Scientist: The target is the PhnB protein from Rhodobacterales: MSFTPYIFFDGNCSDAIDFYAEVFGADNVMKMPYSEAPPDVGLPPSESRFMHAQINVGDTVLMCSDNPEGAPSMPQSGFAVAHETKTVEDAKEKFAKLLDGGEVTMPFEPTFFSTGFGMLKDKFGTHWMIMVAEAPAQD

The starting nanobody is: QVQLQESGGGLVQAGGSLRLSCAVSGISSIILINYWYRQAPGKQRELVAIIFQQGYPKYADSAKGRFTISRDNTKNTVYLQMDNLKPEDTAVYYCNALTPGGNYWGQGTQVTVSS

A model of the two together, with the target as the first chain:
């Protein structure tokens, strides 16, 4: 059993999902633009806004969509997507890639519970926690 | 197996109201969009109302101000509240669910509005 993030964007879902596909090495990317919706719904056809998109990375899925044009939207708030890695090296690489055009909200450093932990907000407004599964050695 | 079942149709006098229900069962994926369509005798099927995954509704011009689409996620049921009904609203009403895997249709429910 797993939990799947579903992220709502306001026009940049396709760019965001492609960015995440590159960062995480996705096995598969699927996108459904609003131009595939019935034409009589009162929305102009759009090749740039997506009613659904997702990536598959191993056994996990990350999903997103763009709000329909004209719908109210809010910046993402009140959550973060947590990603756990096996090694510090992998975590550092993903943290750096996600940070491109974004901002650090907690520097990536060892903690009492992880050999590497950090938080950031990426250029699409998504908050991330990147954590190494390995705990520091205890004496 | 995905199944959509409409109910709540019937005969009503002009100016009256009806509430249609569309119960969705057997679905294993997210529903991206729910629709209500209608088809009057001798006419092409036309969109009446739509509700997006986020809960945002849209209406055909013929339905604006009179019809309201809504969804109850606890019952997996989509509703169409139809107020101030007119004889030209007489039709078979169909619900639809769009998923990443395809569209699913109900069997339809008859609405007849007498003048």
């Amino acid at each position: 059993m797993s939990f799947t993030p579903y992220i709502f964007f306001d026009g940049n879902c396709s760019d965001a999902i492609d960015f995440y596909a590159e960062v995480f090495g996705a096995d598969n990317v699927m996108k459904m633009p609003y131009s595939e919706a019935p034409p009589d719904v009162g929305l102009p056809p759009s090749e740039s806004r997506f009613m659904h998109a997702q990536i598959n990375v191993g056994d996990t899925v990350l999903m997103c969509s763009d709000n329909p044009e004209g719908a109210p939207s809010m910046p993402q708030s009140g959550f973060a997507v947590a990603h756990e890695t096996k090694t510090v090296e992998d975590a550092k690489e993903k943290f750096a890639k996600l940070l491109d055009g974004g901002e650090v909200t907690m520097p990536f450093e060892p903690t009492f519970f992880s050999t590497g932990f950090g938080m950031l907000k990426d250029k699409f407004g998504t908050h991330w926690m990147i954590m190494v599964a390995e705990a520091p050695a205890q004496d | 197996q995905v199944q959509l079942q409409e109910s709540g149709g019937g005969l009503v006098q002009a100016g009256g109201s009806l509430r249609l229900s569309c119960a969705v069962s057997g679905i294993s994926s997210i529903i991206l969009i729910n629709y209500w369509y209608r088809q009057a005798p001798g006419k092409q099927r036309e969109l009446v109302a739509i509700i997006f995954q986020q809960g945002y509704p849209k209406y055909a011009d013929s339905a604006k101000g009179r019809f309201t689409i809504s969804r109850d996620n606890t019952k997996n049921t989509v509703y169409l509240q139809m107020d101030n009904l007119k004889p030209e609203d007489t039709a078979v009403y169909y619900c639809n669910a769009l998923t990443p895997g395809g569209n699913y249709w109900g069997q339809g429910t008859q609405v007849t509005v007498s003048s």

Numbering each chain sequentially, how does it sit?

Colleague: Structures and binding changes here are all computed, not measured. In CDR1, binder Ile30, Leu32 and Tyr35 meet target Tyr6, His52 and Pro38, respectively. In CDR2, Phe52 rests against target Tyr34, Leu43 and Pro68, Tyr56 lines the Pro68–Pro72 loop, and Gln53 and Gln54 hydrogen-bond to target Tyr6 and Asn67. Framework Leu47 covers target Asp40 and Val41, while CDR3 reaches target Met51 and His52.

Scientist: The first round combines p.Tyr35Leu, p.Phe52Leu and p.Tyr56Phe, changing the rings that touch target Pro38, Tyr34 and Pro68. What happens?

Colleague: The variant is inferior to the start by the score, with no reliable pose. Losing two aromatic rings may cost packing, but no single swap can be blamed.

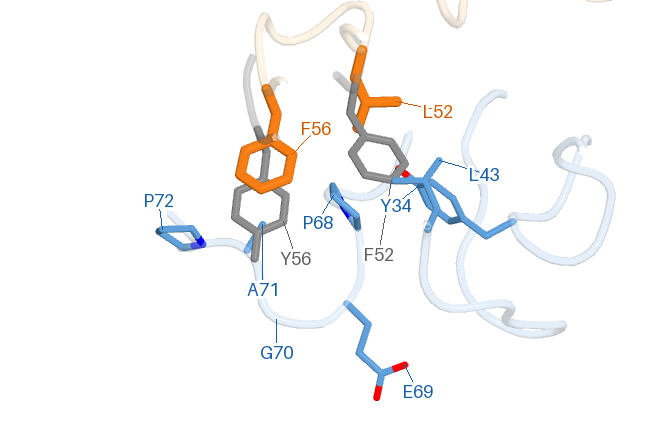
Binder swaps p.Tyr56Phe and p.Phe52Leu near target Tyr34, Leu43 and Pro68–Pro72, with old side chains gray, new ones orange and target residues blue. Dashes in these pictures mark polar contacts in a single prediction; the text counts only contacts that most of the models share.

Scientist: What about p.Tyr56Val alone, where the tyrosine lies along target Pro68, Gly70, Ala71 and Pro72?

Colleague: The calculation strongly disfavors it and finds no convincing placement. Valine is probably too short to cover the loop as a flat ring does.

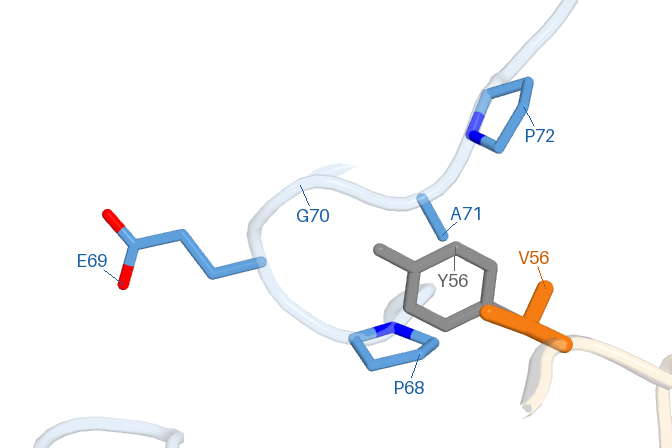
The p.Tyr56Val swap, overlaid on the earlier pose, beside target Pro68–Pro72.

Scientist: And p.Tyr56Lys, against that same loop?

Colleague: Far inferior by the score, again without a dependable pose. Lysine has reach, but a flexible, charged chain seems a poor partner for proline rings. The start remains the current lead.

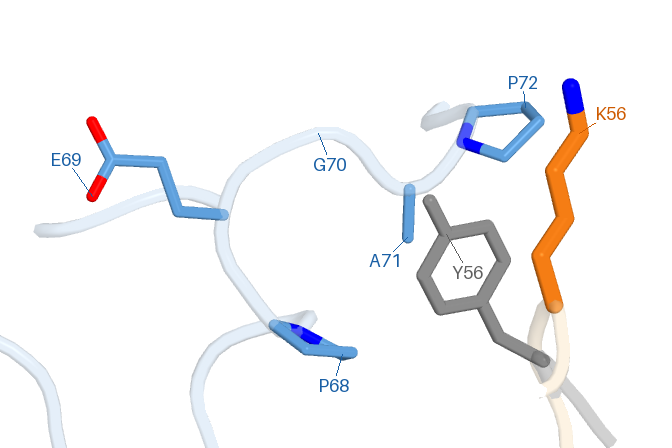
The p.Tyr56Lys swap, overlaid on the earlier pose, beside target Pro68–Pro72.

Scientist: Next come p.Leu32Gly, p.Leu98Asp and p.Pro100Lys. Binder Leu32 and Pro100 touch target His52, and Leu98 touches target Met51.

Colleague: The trio is heavily disfavored by the calculation, and its placement is uncertain. Deleting one nonpolar side chain and replacing two with charges plausibly spoils this patch, though their effects can't be separated.

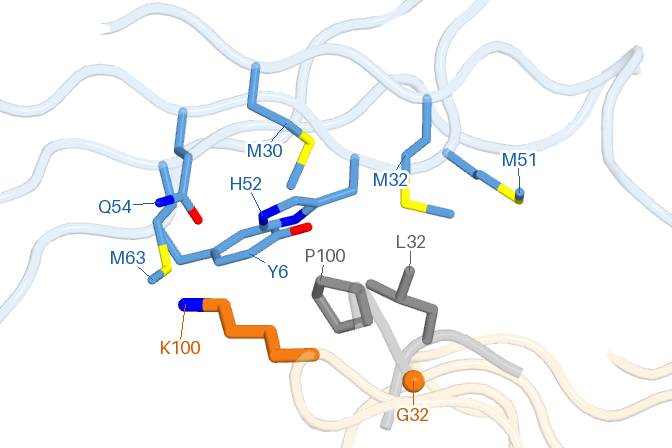
Swaps p.Pro100Lys and p.Leu32Gly, overlaid on the earlier pose, near target Met32, Met51 and His52.

Scientist: How about p.Phe52Tyr, p.Tyr56Phe and p.Pro57Thr? The two rings share target Pro68, while binder Pro57 has no steady contact.

Colleague: That set is superior by the score and becomes the current lead. Binder Tyr52 keeps target Tyr34 and Pro68 but loses Leu43, Phe56 keeps all the loop contacts, and Thr57 makes no lasting contact. Elsewhere, binder Gln54 gains a hydrogen bond to the target's Asp66 backbone, and Leu98 reaches target Ala37. CDR2 may settle better with both rings retained, but the credit belongs to the group.

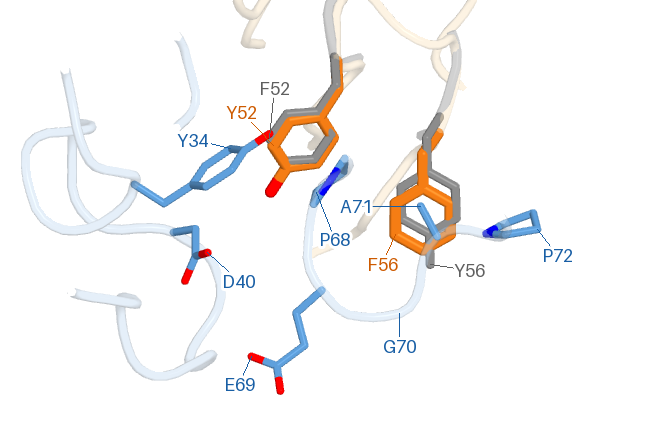
Swaps p.Tyr56Phe and p.Phe52Tyr near target Tyr34, Asp40 and Pro68–Pro72.

Scientist: Then p.Asn96Phe, in CDR3, where the asparagine has no regular partner on the target?

Colleague: The calculation favors it, so it joins the current lead. Phe96 packs against target Pro38, and binder Ile33 now meets target Tyr34. The ring likely adds nonpolar contact where asparagine offered little.

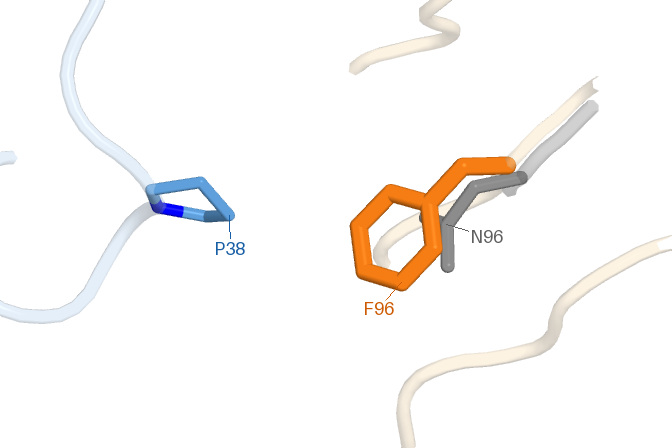
The p.Asn96Phe swap beside target Pro38.

Scientist: Binder Ile50, originally against target Val41, now rests on Asp40. What does p.Ile50Tyr do?

Colleague: By the score it is much inferior, and no trustworthy pose emerges. The larger ring may crowd the target loop there.

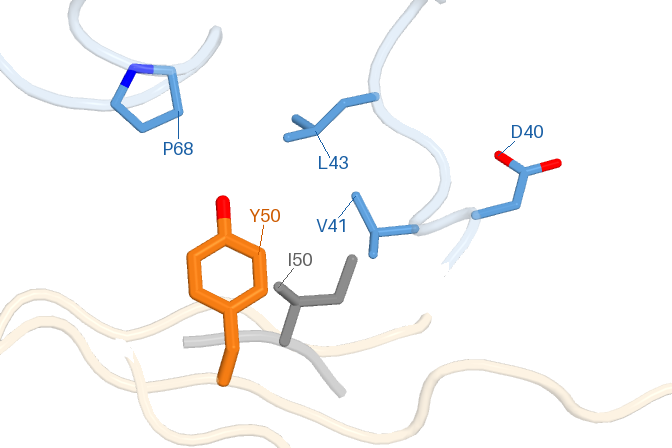
The p.Ile50Tyr swap near target Asp40, Val41, Leu43 and Pro68.

Scientist: And p.Phe56Trp, where phenylalanine covers the target's Pro68–Pro72 loop?

Colleague: Strongly disfavored by the calculation, with the pose unresolved. Alongside valine and lysine, this suggests a preference for a single six-membered ring, with tryptophan perhaps too wide.

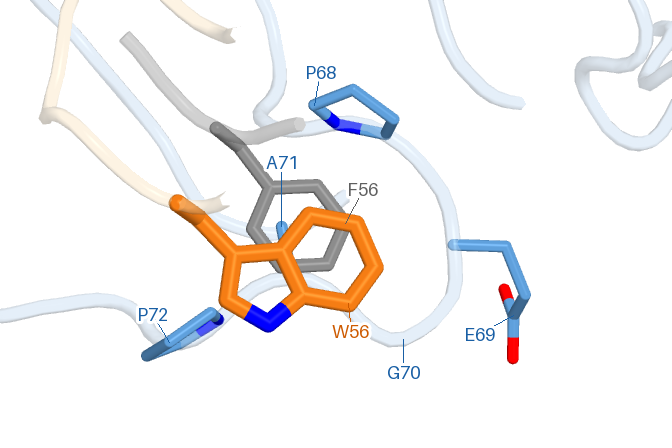
The p.Phe56Trp swap beside target Pro68–Pro72.

Scientist: Binder Tyr35 sits against target Pro38. How does p.Tyr35His fare?

Colleague: It is far inferior by the score and has no credible placement. Histidine's smaller, more polar ring may cover the proline less well.

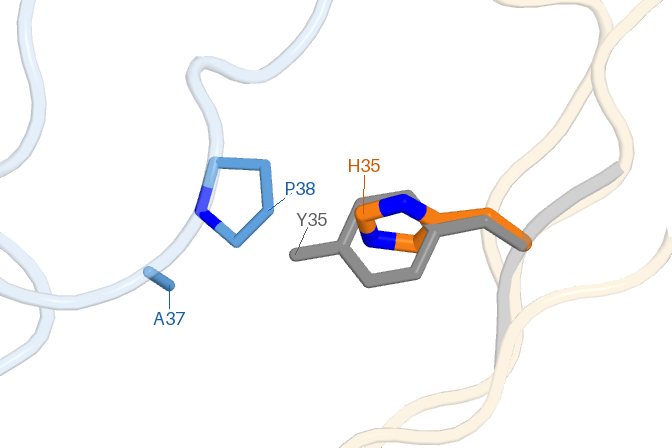
The p.Tyr35His swap, overlaid on the earlier pose, near target Ala37 and Pro38.

Scientist: What of p.Tyr35Trp, facing that same proline?

Colleague: The calculation sharply disfavors it too, giving no firm pose. With both smaller and larger rings losing, tyrosine's particular shape, or its hydroxyl, seems to matter. Tyr35 stays.

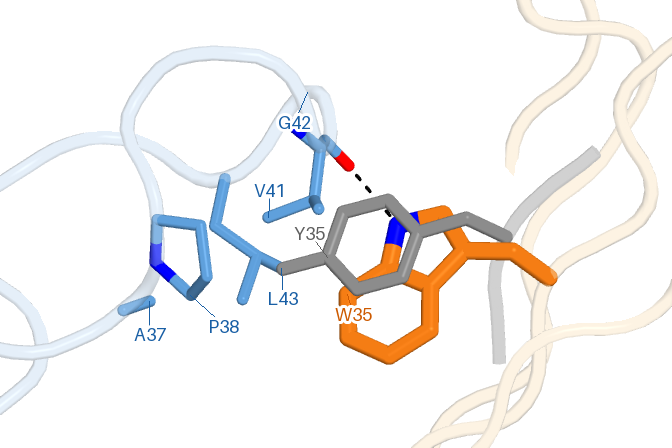
The p.Tyr35Trp swap near target Ala37, Pro38 and Val41.

Scientist: Now p.Pro100Val, where the binder's proline touches target His52?

Colleague: This is superior by the score and is carried forward. Val100 keeps target His52 and adds Met32. Binder Ile30 also gains target Met63, while Gln54 stops packing against target Asn67. A small branched side chain may fit this spot better, or removing proline may let CDR3 adjust.

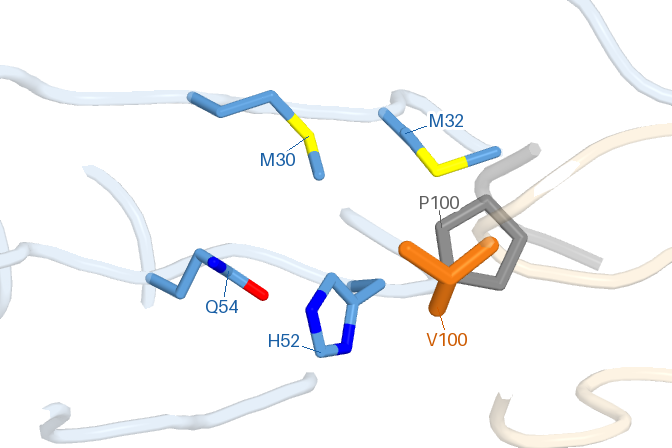
The p.Pro100Val swap near target Met30, Met32 and His52.

Scientist: Binder Gln54 touches target Phe8 and hydrogen-bonds to the Asp66 backbone. What happens with p.Gln54His?

Colleague: It is heavily disfavored by the calculation, which cannot place it with confidence. A rigid ring probably can't reproduce the reach and bonding geometry of glutamine's amide.

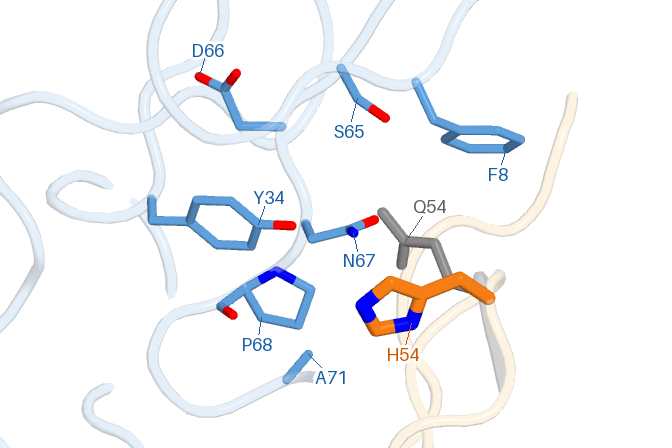
The p.Gln54His swap, overlaid on the earlier pose, near target Phe8, Asp66 and Asn67.

Scientist: And p.Val100Thr, where valine meets target Met32 and His52?

Colleague: It is about level by the score, so the current lead keeps valine. Threonine holds both contacts and has nearly the same outline, suggesting that shape matters more here than being wholly nonpolar.

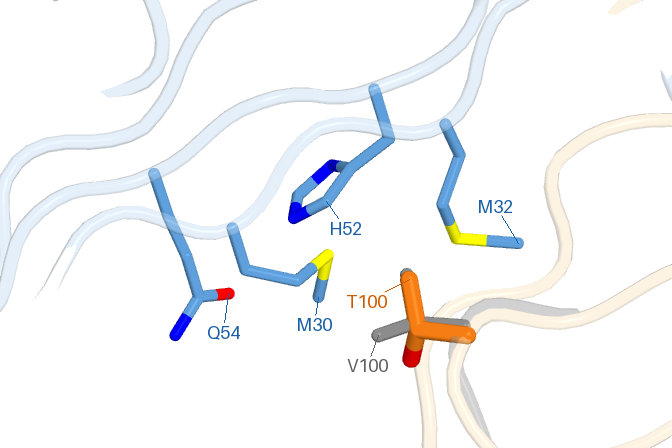
The p.Val100Thr swap near target Met30, Met32 and His52.

Scientist: Another round joins p.Ile50Pro, p.Tyr59Ile and p.Val100Lys. Binder Ile50 contacts target Asp40, Tyr59 only grazes Val41, and Val100 meets Met32 and His52.

Colleague: The combination is far inferior by the score, with no settled pose. Proline could distort the binder's strand, and lysine may be too long for its spot, but neither is tested alone.

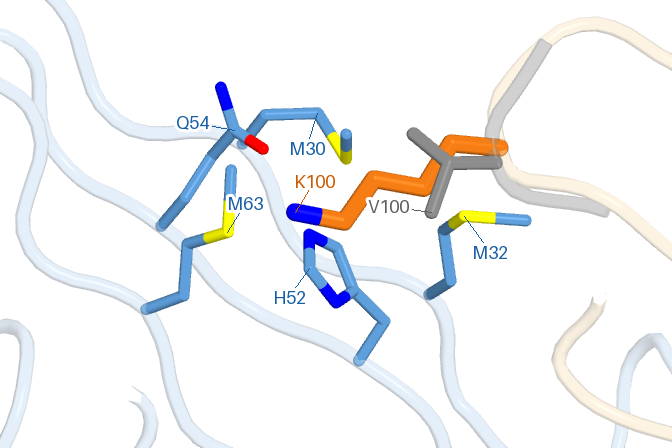
The p.Val100Lys swap, overlaid on the earlier pose, near target Met32, His52 and Met63.

Scientist: What about p.Tyr35Arg, p.Ile50Val and p.Phe56Leu, replacing the residues against target Pro38, Asp40 and the Pro68–Pro72 loop, respectively?

Colleague: The calculation strongly disfavors them, and the pose is doubtful. Removing two rings from target prolines is a plausible cause, consistent with the single swaps at those positions. The effect of Val50 itself stays unknown.

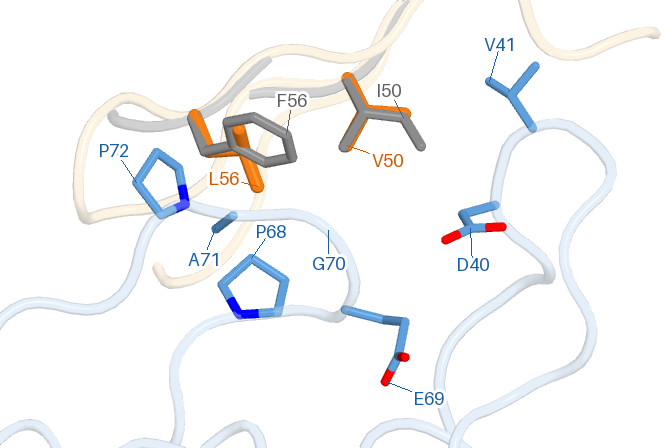
Swaps p.Phe56Leu and p.Ile50Val, overlaid on the earlier pose, near target Asp40, Val41 and Pro68–Pro72.

Scientist: And p.Ile30Thr, p.Tyr35Trp and p.Tyr59Phe? Binder Ile30 touches target Tyr6 and Met63, Tyr35 touches Pro38, and Tyr59 brushes Val41.

Colleague: Much inferior by the score, without a reliable placement. Trp35 is already strongly disfavored alone and could account for this, so we learn little about the other two.

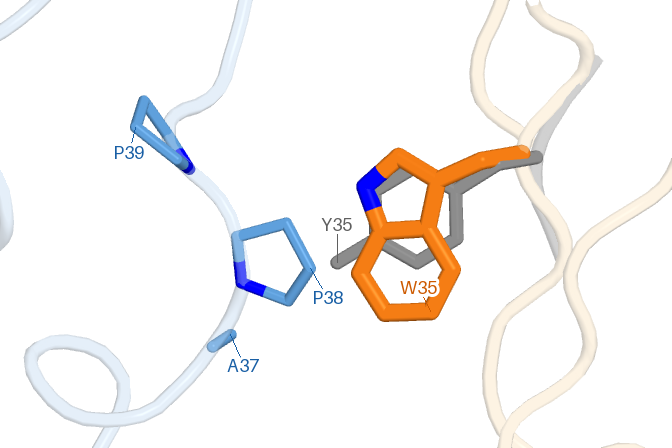
The p.Tyr35Trp swap, overlaid on the earlier pose, near target Ala37, Pro38 and Pro39.

Scientist: Which design comes out best overall?

Colleague: The one carrying p.Phe52Tyr, p.Tyr56Phe, p.Pro57Thr, p.Asn96Phe and p.Pro100Val. It is far superior to the start by the score, though its predicted interface is only moderately confident. Its sequence is: QVQLQESGGGLVQAGGSLRLSCAVSGISSIILINYWYRQAPGKQRELVAIIYQQGFTKYADSAKGRFTISRDNTKNTVYLQMDNLKPEDTAVYYCFALTVGGNYWGQGTQVTVSS

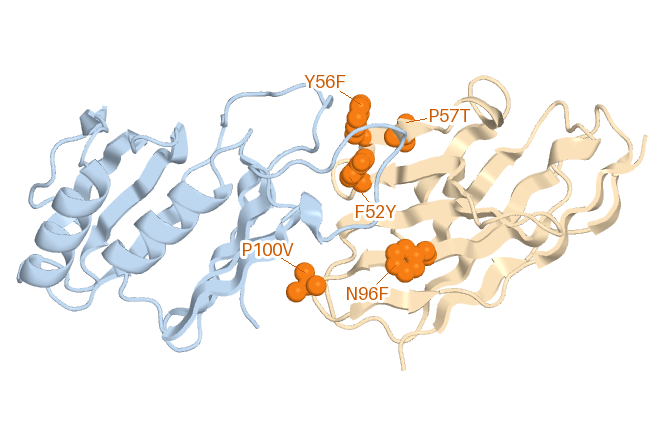
The final complex, with the target pale blue, the binder pale orange and side chains that differ from the start as orange spheres.

Scientist: So what does this target want from a binder?

Colleague: The predictions favor aromatic rings against its prolines: binder Tyr35 and Phe96 on Pro38, Tyr52 against Pro68 and Tyr34, and phenylalanine or tyrosine at 56 along Pro68–Pro72. Near target Met32, Met51 and His52, they favor binder Leu32, Leu98 and a small branched residue at 100, either valine or threonine.

Polar contacts complete the modelled interface. Binder Gln53 hydrogen-bonds to target Tyr6 and Gln54 to the Asp66 backbone, while Lys58 forms a salt bridge with target Asp40, though only Gln54 among these is tested by a swap.

The predictions argue against tryptophan or histidine at binder position 35, tyrosine at 50, histidine at 54, and valine, lysine or tryptophan at 56. Charges at 98 and 100 look risky too, on the weaker evidence of combined swaps.